User: The target is a lysozyme inhibitor LprI family protein from Pseudomonadota.

Target sequence: MKSLVIAAVLTLATPLSYAASFDCQKASSSVEKAICSNPTLGKLDEALAENYRYMMASNIGDGARKDLRQTQRAWVAKRNKCADGACIEAAYRSRVDDVCDYPVISGIHPNCTSSDEIK

Starting nanobody, numbered sequentially: QVQLQESGGGLVQPGGSLRLSCAASGRTDGIVAMSWFRQAPGKEREFVAVALVRSGKTFYADSVQGRFTVSRDDAKNTVYLQMNSLKPEDTAVYYCAILARLPNGLYYSYWGQGTQVTVSS

Computed backbone of the complex, before any changes:
């Protein structure tokens, strides 16, 4: 009976961040605030961060790794110029899928999250 | 199903050039990248170059960077490998391969039969 009352497990699930790629407590721009306040955008940010991490940990080759890093920085700059949530969402959905298109040159390609999985 | 046919291999002197072609036929939806690999006698198959379909970006193994150029003709579903400044260590069977998106992930699912490149005086 007391083990069921230890549903304090529920308390661990609620205070987690709404974005994985930046600290929402430090969000200062309208774009960052929109991501932090919209659950769908937060999930897209988590998926992108996870896919990026998988690809960077894979053997994609040094040229592709450099390109992935550089294009991610450029993509963040582009996302930050969005005027509204629809622009932000479209940017995320495209990038979540694009990041996983990098070919693994040896080993197994990671099983990435598709943007279609995020509602 | 995709079928791949390589061509353009042959014998060339050091410093020479060759252009390989790989034509894809059949169902080409779901293609993520078109790649070149090579295998020299007694060695493991190794990556040479890749052209990503969606972005058009290209990447190369360090050993061929600056000497080889991969390109695609979208209308013909064909990938090319322009090989310049060839060296004896480039001698290998060259394979075209397609990285395809399947329900359970991305795989090099389709391979050509290979074309021999020999760099020798």

All structures and effects on binding here are computed, and none has been measured.

What does R54L do in the binder's CDR2?

Reply: It ranks lower than the starting design. Binder Arg54 forms a salt bridge with target Asp98 and a hydrogen bond to Ser94. Leucine can make neither, which probably explains the loss, though the mutant has no reliable pose.

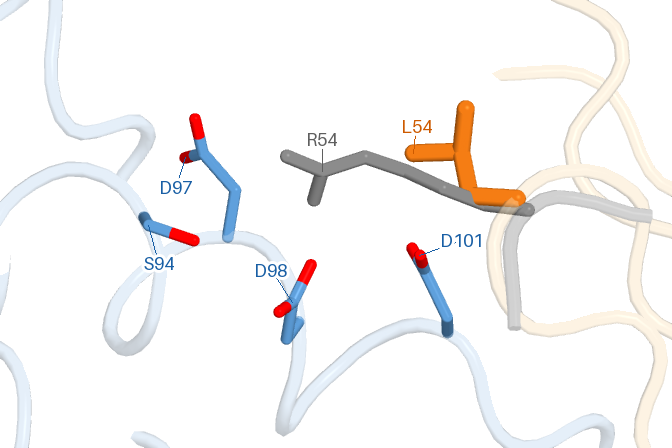
R54L, with the old side chain gray, the new one orange, and target Ser94, Asp97, Asp98 and Asp101 blue. Only one of the repeated predictions is pictured each time, with dashes for its possible hydrogen bonds; some don't hold up in repeat predictions, and the text doesn't count them.

User: And K57V, in the same loop?

Reply: Predicted affinity falls. Binder Lys57 lies against target Asp67 and pairs with its charge. Valine's placement is uncertain, but it cannot keep that salt bridge.

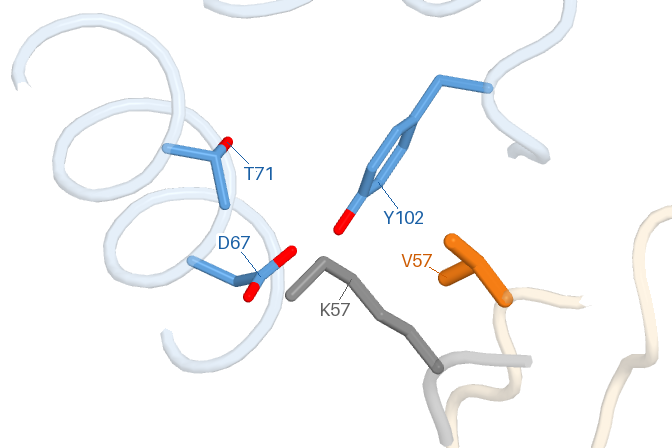
K57V beside target Asp67, Thr71 and Tyr102.

User: What about R54K?

Reply: The ranking is about the same, so Arg54 stays. No dependable pose emerges, but the contrast with leucine suggests that positive charge matters near target Asp98.

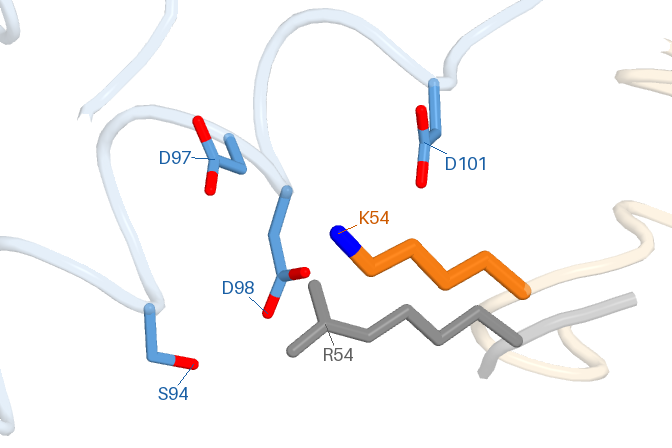
R54K with target Ser94, Asp97, Asp98 and Asp101.

User: How does F59N fare in CDR2?

Reply: It ranks worse. Binder Phe59 rests on target Gly63, Ala64, Asp67 and Tyr102. The smaller, polar asparagine may cover that patch poorly, although its contacts are unresolved.

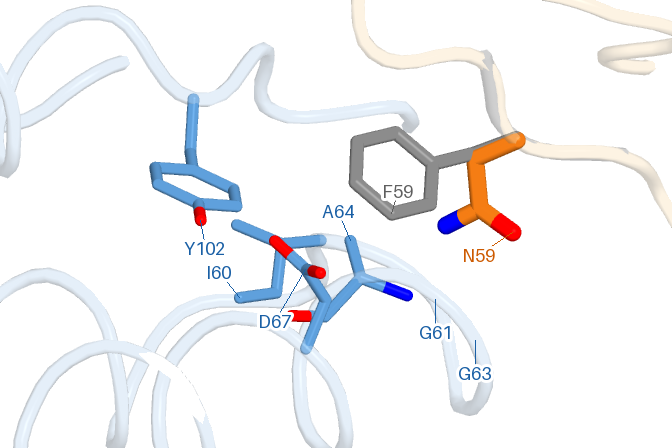
F59N laid onto the earlier pose, near target Gly63, Ala64, Asp67 and Tyr102.

User: And F59Y?

Reply: Computed binding goes down. Tyrosine keeps the ring, so its added hydroxyl may suit that patch badly, but there is no trustworthy pose to confirm this.

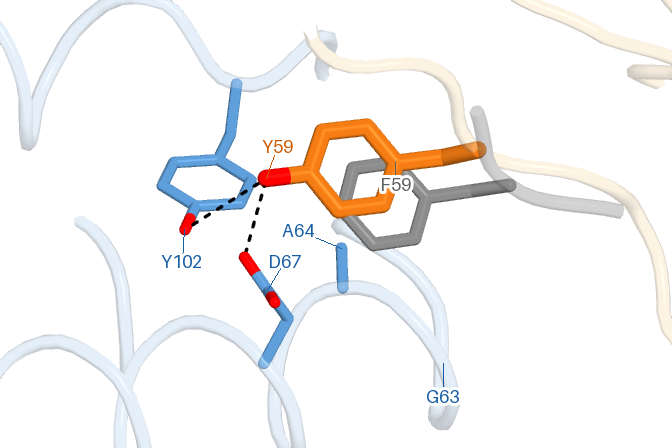
F59Y with target Gly63, Ala64, Asp67 and Tyr102.

User: What happens with L52R in CDR2?

Reply: The mutant is inferior by the score. Binder Leu52 makes a nonpolar contact with target Pro103. A long, charged arginine plausibly fits there less well, though its position is uncertain.

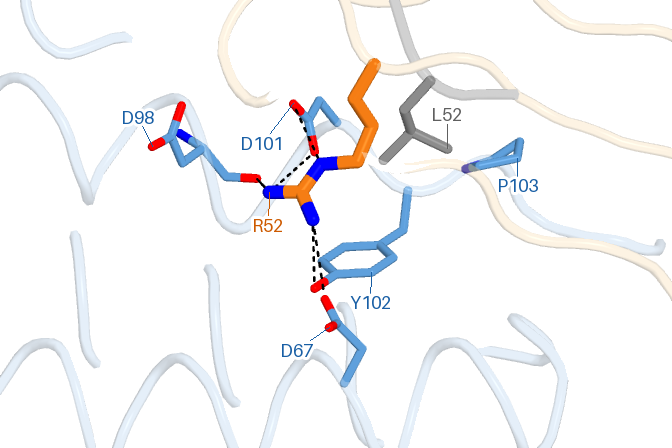
L52R near target Asp101, Tyr102 and Pro103.

User: What does R54H give?

Reply: It ranks lower, leaving the starting nanobody as the best design so far. The pose is unclear, but histidine is short and mostly neutral, so it probably cannot pair with target Asp98 as arginine or lysine can.

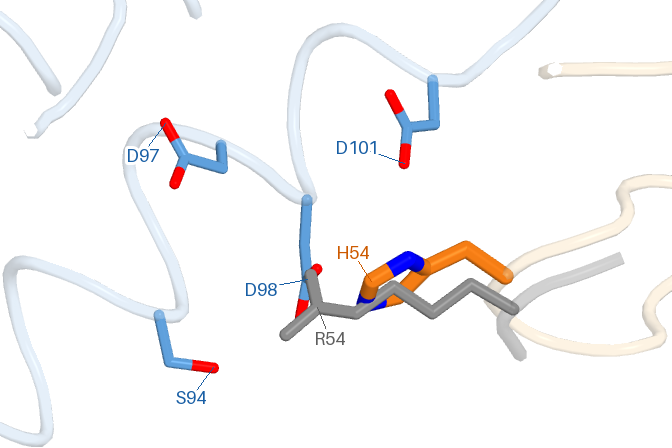
R54H with target Ser94, Asp97, Asp98 and Asp101.

User: How about Y108F in CDR3?

Reply: It ranks far better and becomes the best design so far. Binder Tyr108 only grazes target Pro103 and Val104, and Phe108 has no consistent target contact. The pose shifts, however: binder Ala33 meets target Pro103, binder Phe37 meets target Ile105, and binder Leu52 moves from target Pro103 to Tyr102. Binder Leu106 leaves target His109, and the like charges of binder Asp62 and target Asp62 separate. Removing the hydroxyl seems to help indirectly, through this repositioning.

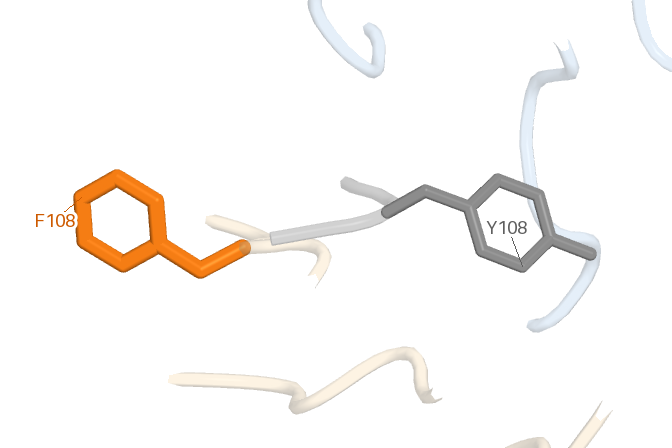
Y108F, with the old binder laid onto the new pose and no target residue close enough to draw.

User: With Y108F carried forward, what does F59K do?

Reply: Predicted affinity rises, and the substitution is kept. Phenylalanine covers target Gly63, Ala64, Asp67 and Tyr102, whereas lysine lies along Asp67 and Thr71, a polar surface that may suit its long, charged side chain. The pose shifts again. Binder Phe47 moves from target Ile105 to Ala64, binder Ala33 moves to target Asp101, and binder Ser35 reaches target Pro103 as binder Val50 leaves it.

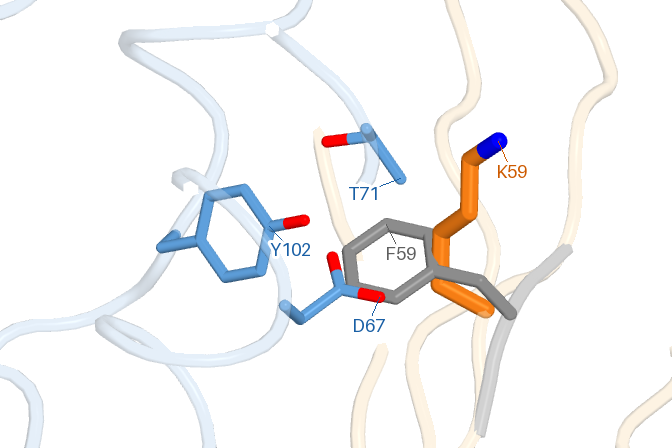
F59K near target Asp67, Thr71 and Tyr102, with the old binder laid onto the new pose.

User: What about adding S109K to F59K/Y108F?

Reply: That ranks worse. Binder Ser109, in CDR3, hydrogen-bonds to the backbone of target Val104. Lysine finds no lasting contact and the binder sits differently, suggesting that the serine helps anchor it.

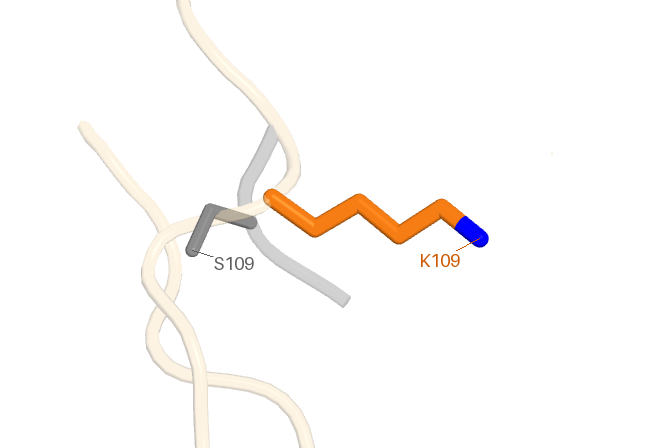
S109K, with the old binder laid onto the new pose and no target residue near enough to show.

User: And S35I in CDR1?

Reply: Computed binding goes down sharply. Both side chains touch target Pro103, but the bulkier isoleucine may crowd it, since binder Ala97 loses its own contact there. Like charges also draw together: binder Glu44 with target Asp62, and binder Lys57 with target Lys78.

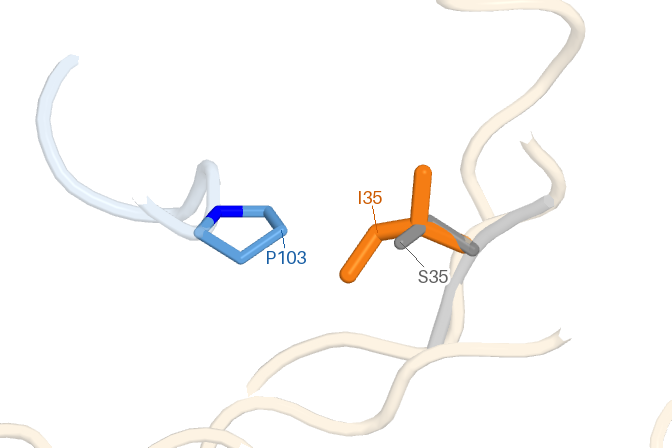
S35I beside target Pro103.

User: How does S55T fare in CDR2?

Reply: It ranks far lower. Binder Ser55 hydrogen-bonds to target Asp98, which threonine merely brushes. The extra methyl may disturb the hydroxyl's alignment. Binder Ser35 and Lys59 also lose their respective contacts with target Pro103 and Thr71.

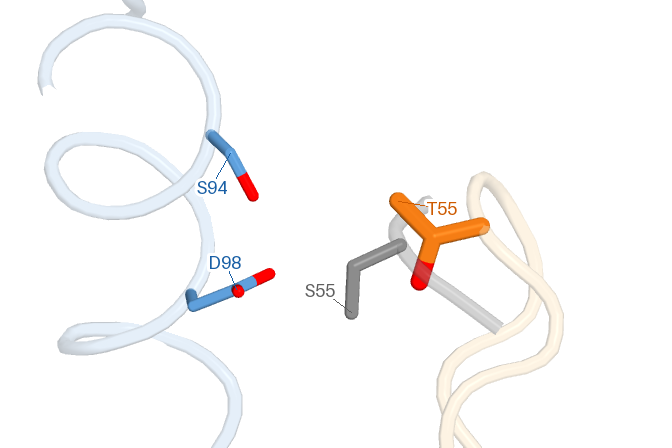
S55T with target Ser94 and Asp98.

User: What does A97F do in CDR3?

Reply: Predicted affinity falls steeply. Phenylalanine touches target Pro103 as alanine does, but binder Ser35 loses that proline, and binder Ala33 and Phe47 lose target Asp101 and Gly63, respectively. The large ring probably props the surfaces apart.

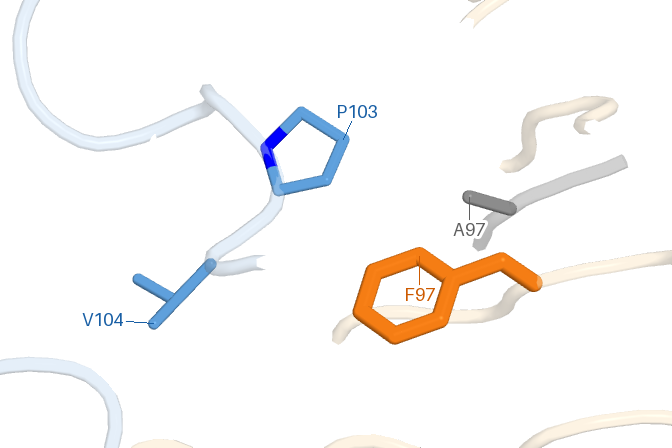
A97F with target Pro103 and Val104.

User: And V32N in CDR1?

Reply: The ranking is essentially unchanged, so Val32 stays. Asparagine keeps valine's contact with target Asp101 and adds a hydrogen bond to it. Losses elsewhere, including the bond from binder Arg101 to target Ser114, may offset that gain.

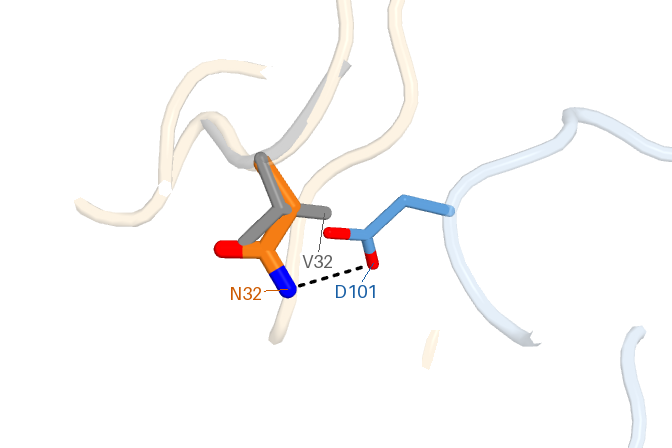
V32N beside target Asp101.

User: What happens with S109P?

Reply: The mutant is far inferior by the score. Proline cannot donate serine's hydrogen bond to target Val104 and makes no stable target contact. The pose shifts, taking binder Ser35 and Phe37 off target Pro103. Proline's rigid backbone may add to the cost.

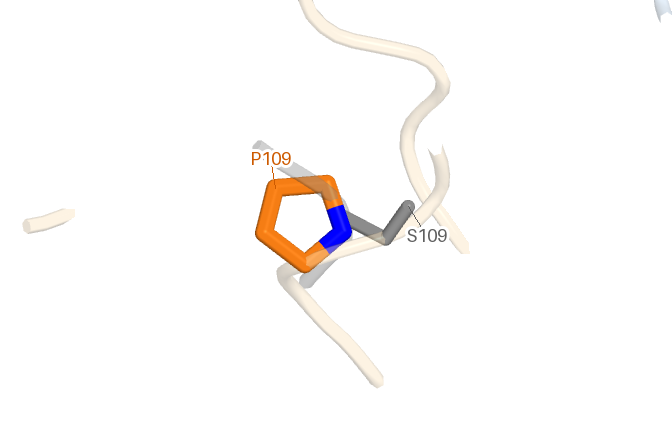
S109P, with the old binder laid onto the new pose and no target residue within drawing range.

User: And S109F?

Reply: It ranks worse. Phenylalanine leans against target Val104 but gives up the backbone hydrogen bond. Nonpolar contact apparently cannot replace that bond, which lysine and proline also lose.

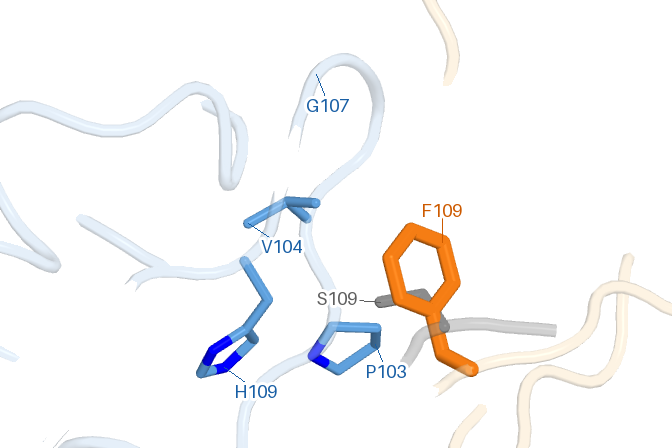
S109F with target Pro103, Val104, Gly107 and His109.

User: What does L99V/L106T do in CDR3?

Reply: Computed binding goes up, and both substitutions join the best design so far. Binder Val99 keeps leucine's contacts with target Tyr102, Pro103 and His109 but drops Asp101. Binder residue 106 only skims target Asn111, before and after. Meanwhile, binder Tyr107 gains contact with target Cys100 and bonds through its backbone to target Asn111, and binder Phe47 reaches target Asp67. Smaller side chains may let the loop settle, but neither substitution can be credited alone.

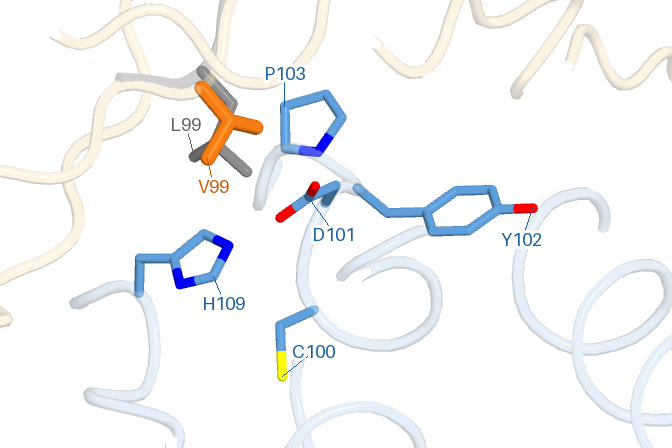
L99V with target Cys100, Asp101, Tyr102, Pro103 and His109.

User: How about A33E/L52W, across CDR1 and CDR2?

Reply: It ranks far worse. Binder Ala33 touches target Asp101, and binder Leu52 touches target Asp98 and Asp101. Glutamate could be repelled by these acids and tryptophan could be too large, but the pose is unreliable and their effects cannot be separated.

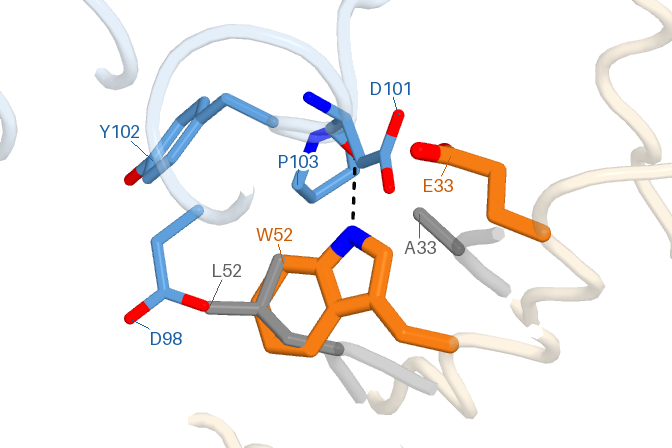
A33E/L52W with target Asp98, Asp101, Tyr102 and Pro103.

User: What about K59F, restoring the original residue?

Reply: Predicted affinity falls, so Lys59 stays. Lysine now touches target Thr71, while phenylalanine touches both Thr71 and Asp67. Farther away, binder Arg101 loses its salt bridge to target Asp116, and binder Tyr107 its hydrogen bond to target Ser114. Those losses may outweigh the added local contact.

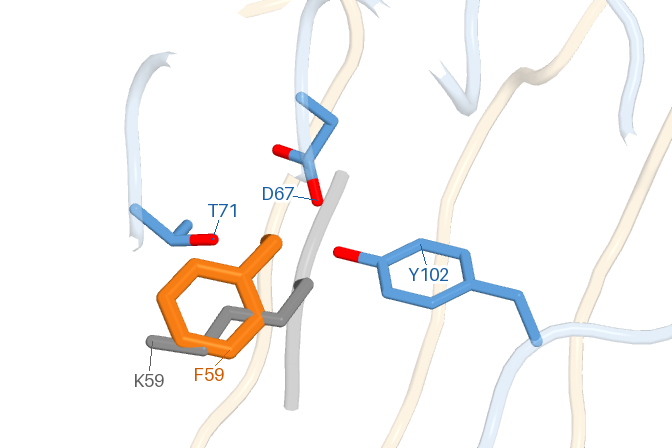
K59F with target Asp67, Thr71 and Tyr102.

User: Which design is best overall?

Reply: F59K/L99V/L106T/Y108F, which ranks far higher than the start and has a confidently predicted interface.

Final sequence: QVQLQESGGGLVQPGGSLRLSCAASGRTDGIVAMSWFRQAPGKEREFVAVALVRSGKTKYADSVQGRFTVSRDDAKNTVYLQMNSLKPEDTAVYYCAIVARLPNGTYFSYWGQGTQVTVSS

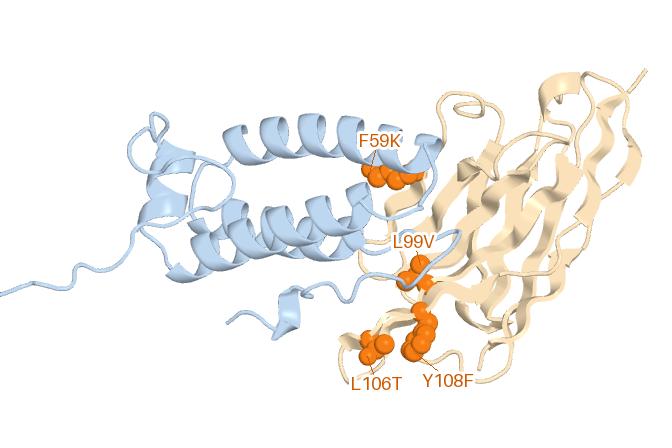
The final complex, with the target pale blue, the binder pale orange and side chains that differ from the start as orange spheres.

User: What does this target want from a binder?

Reply: The predictions favor nonpolar cover for the target loop from Tyr102 to Ile105. Binder Phe37, Phe47, Val50, Ala97, Val99 and Trp111 supply it, so the framework contributes alongside the CDRs. Binder Ser109 and Trp111 hydrogen-bond to that loop's backbone at Val104, while binder Tyr107 spreads over target Cys100, His109, Asn111 and Cys112.

They also favor positive charges and hydrogen-bond donors facing the target's acids. In the final pose, binder Arg54 pairs with target Asp97 and Asp101, binder Ser55 and Lys57 engage target Asp98, and binder Arg101 pairs with target Asp116 and Glu117.

On the binder, Phe108 is preferred, apparently for its effect on the pose, and with it Lys59 and the Val99 and Thr106 pair. The predictions argue against removing the positive charge at 54 or 57, adding bulk at 35, 55 or 97, replacing Ser109, putting arginine at 52, or combining Glu33 with Trp52.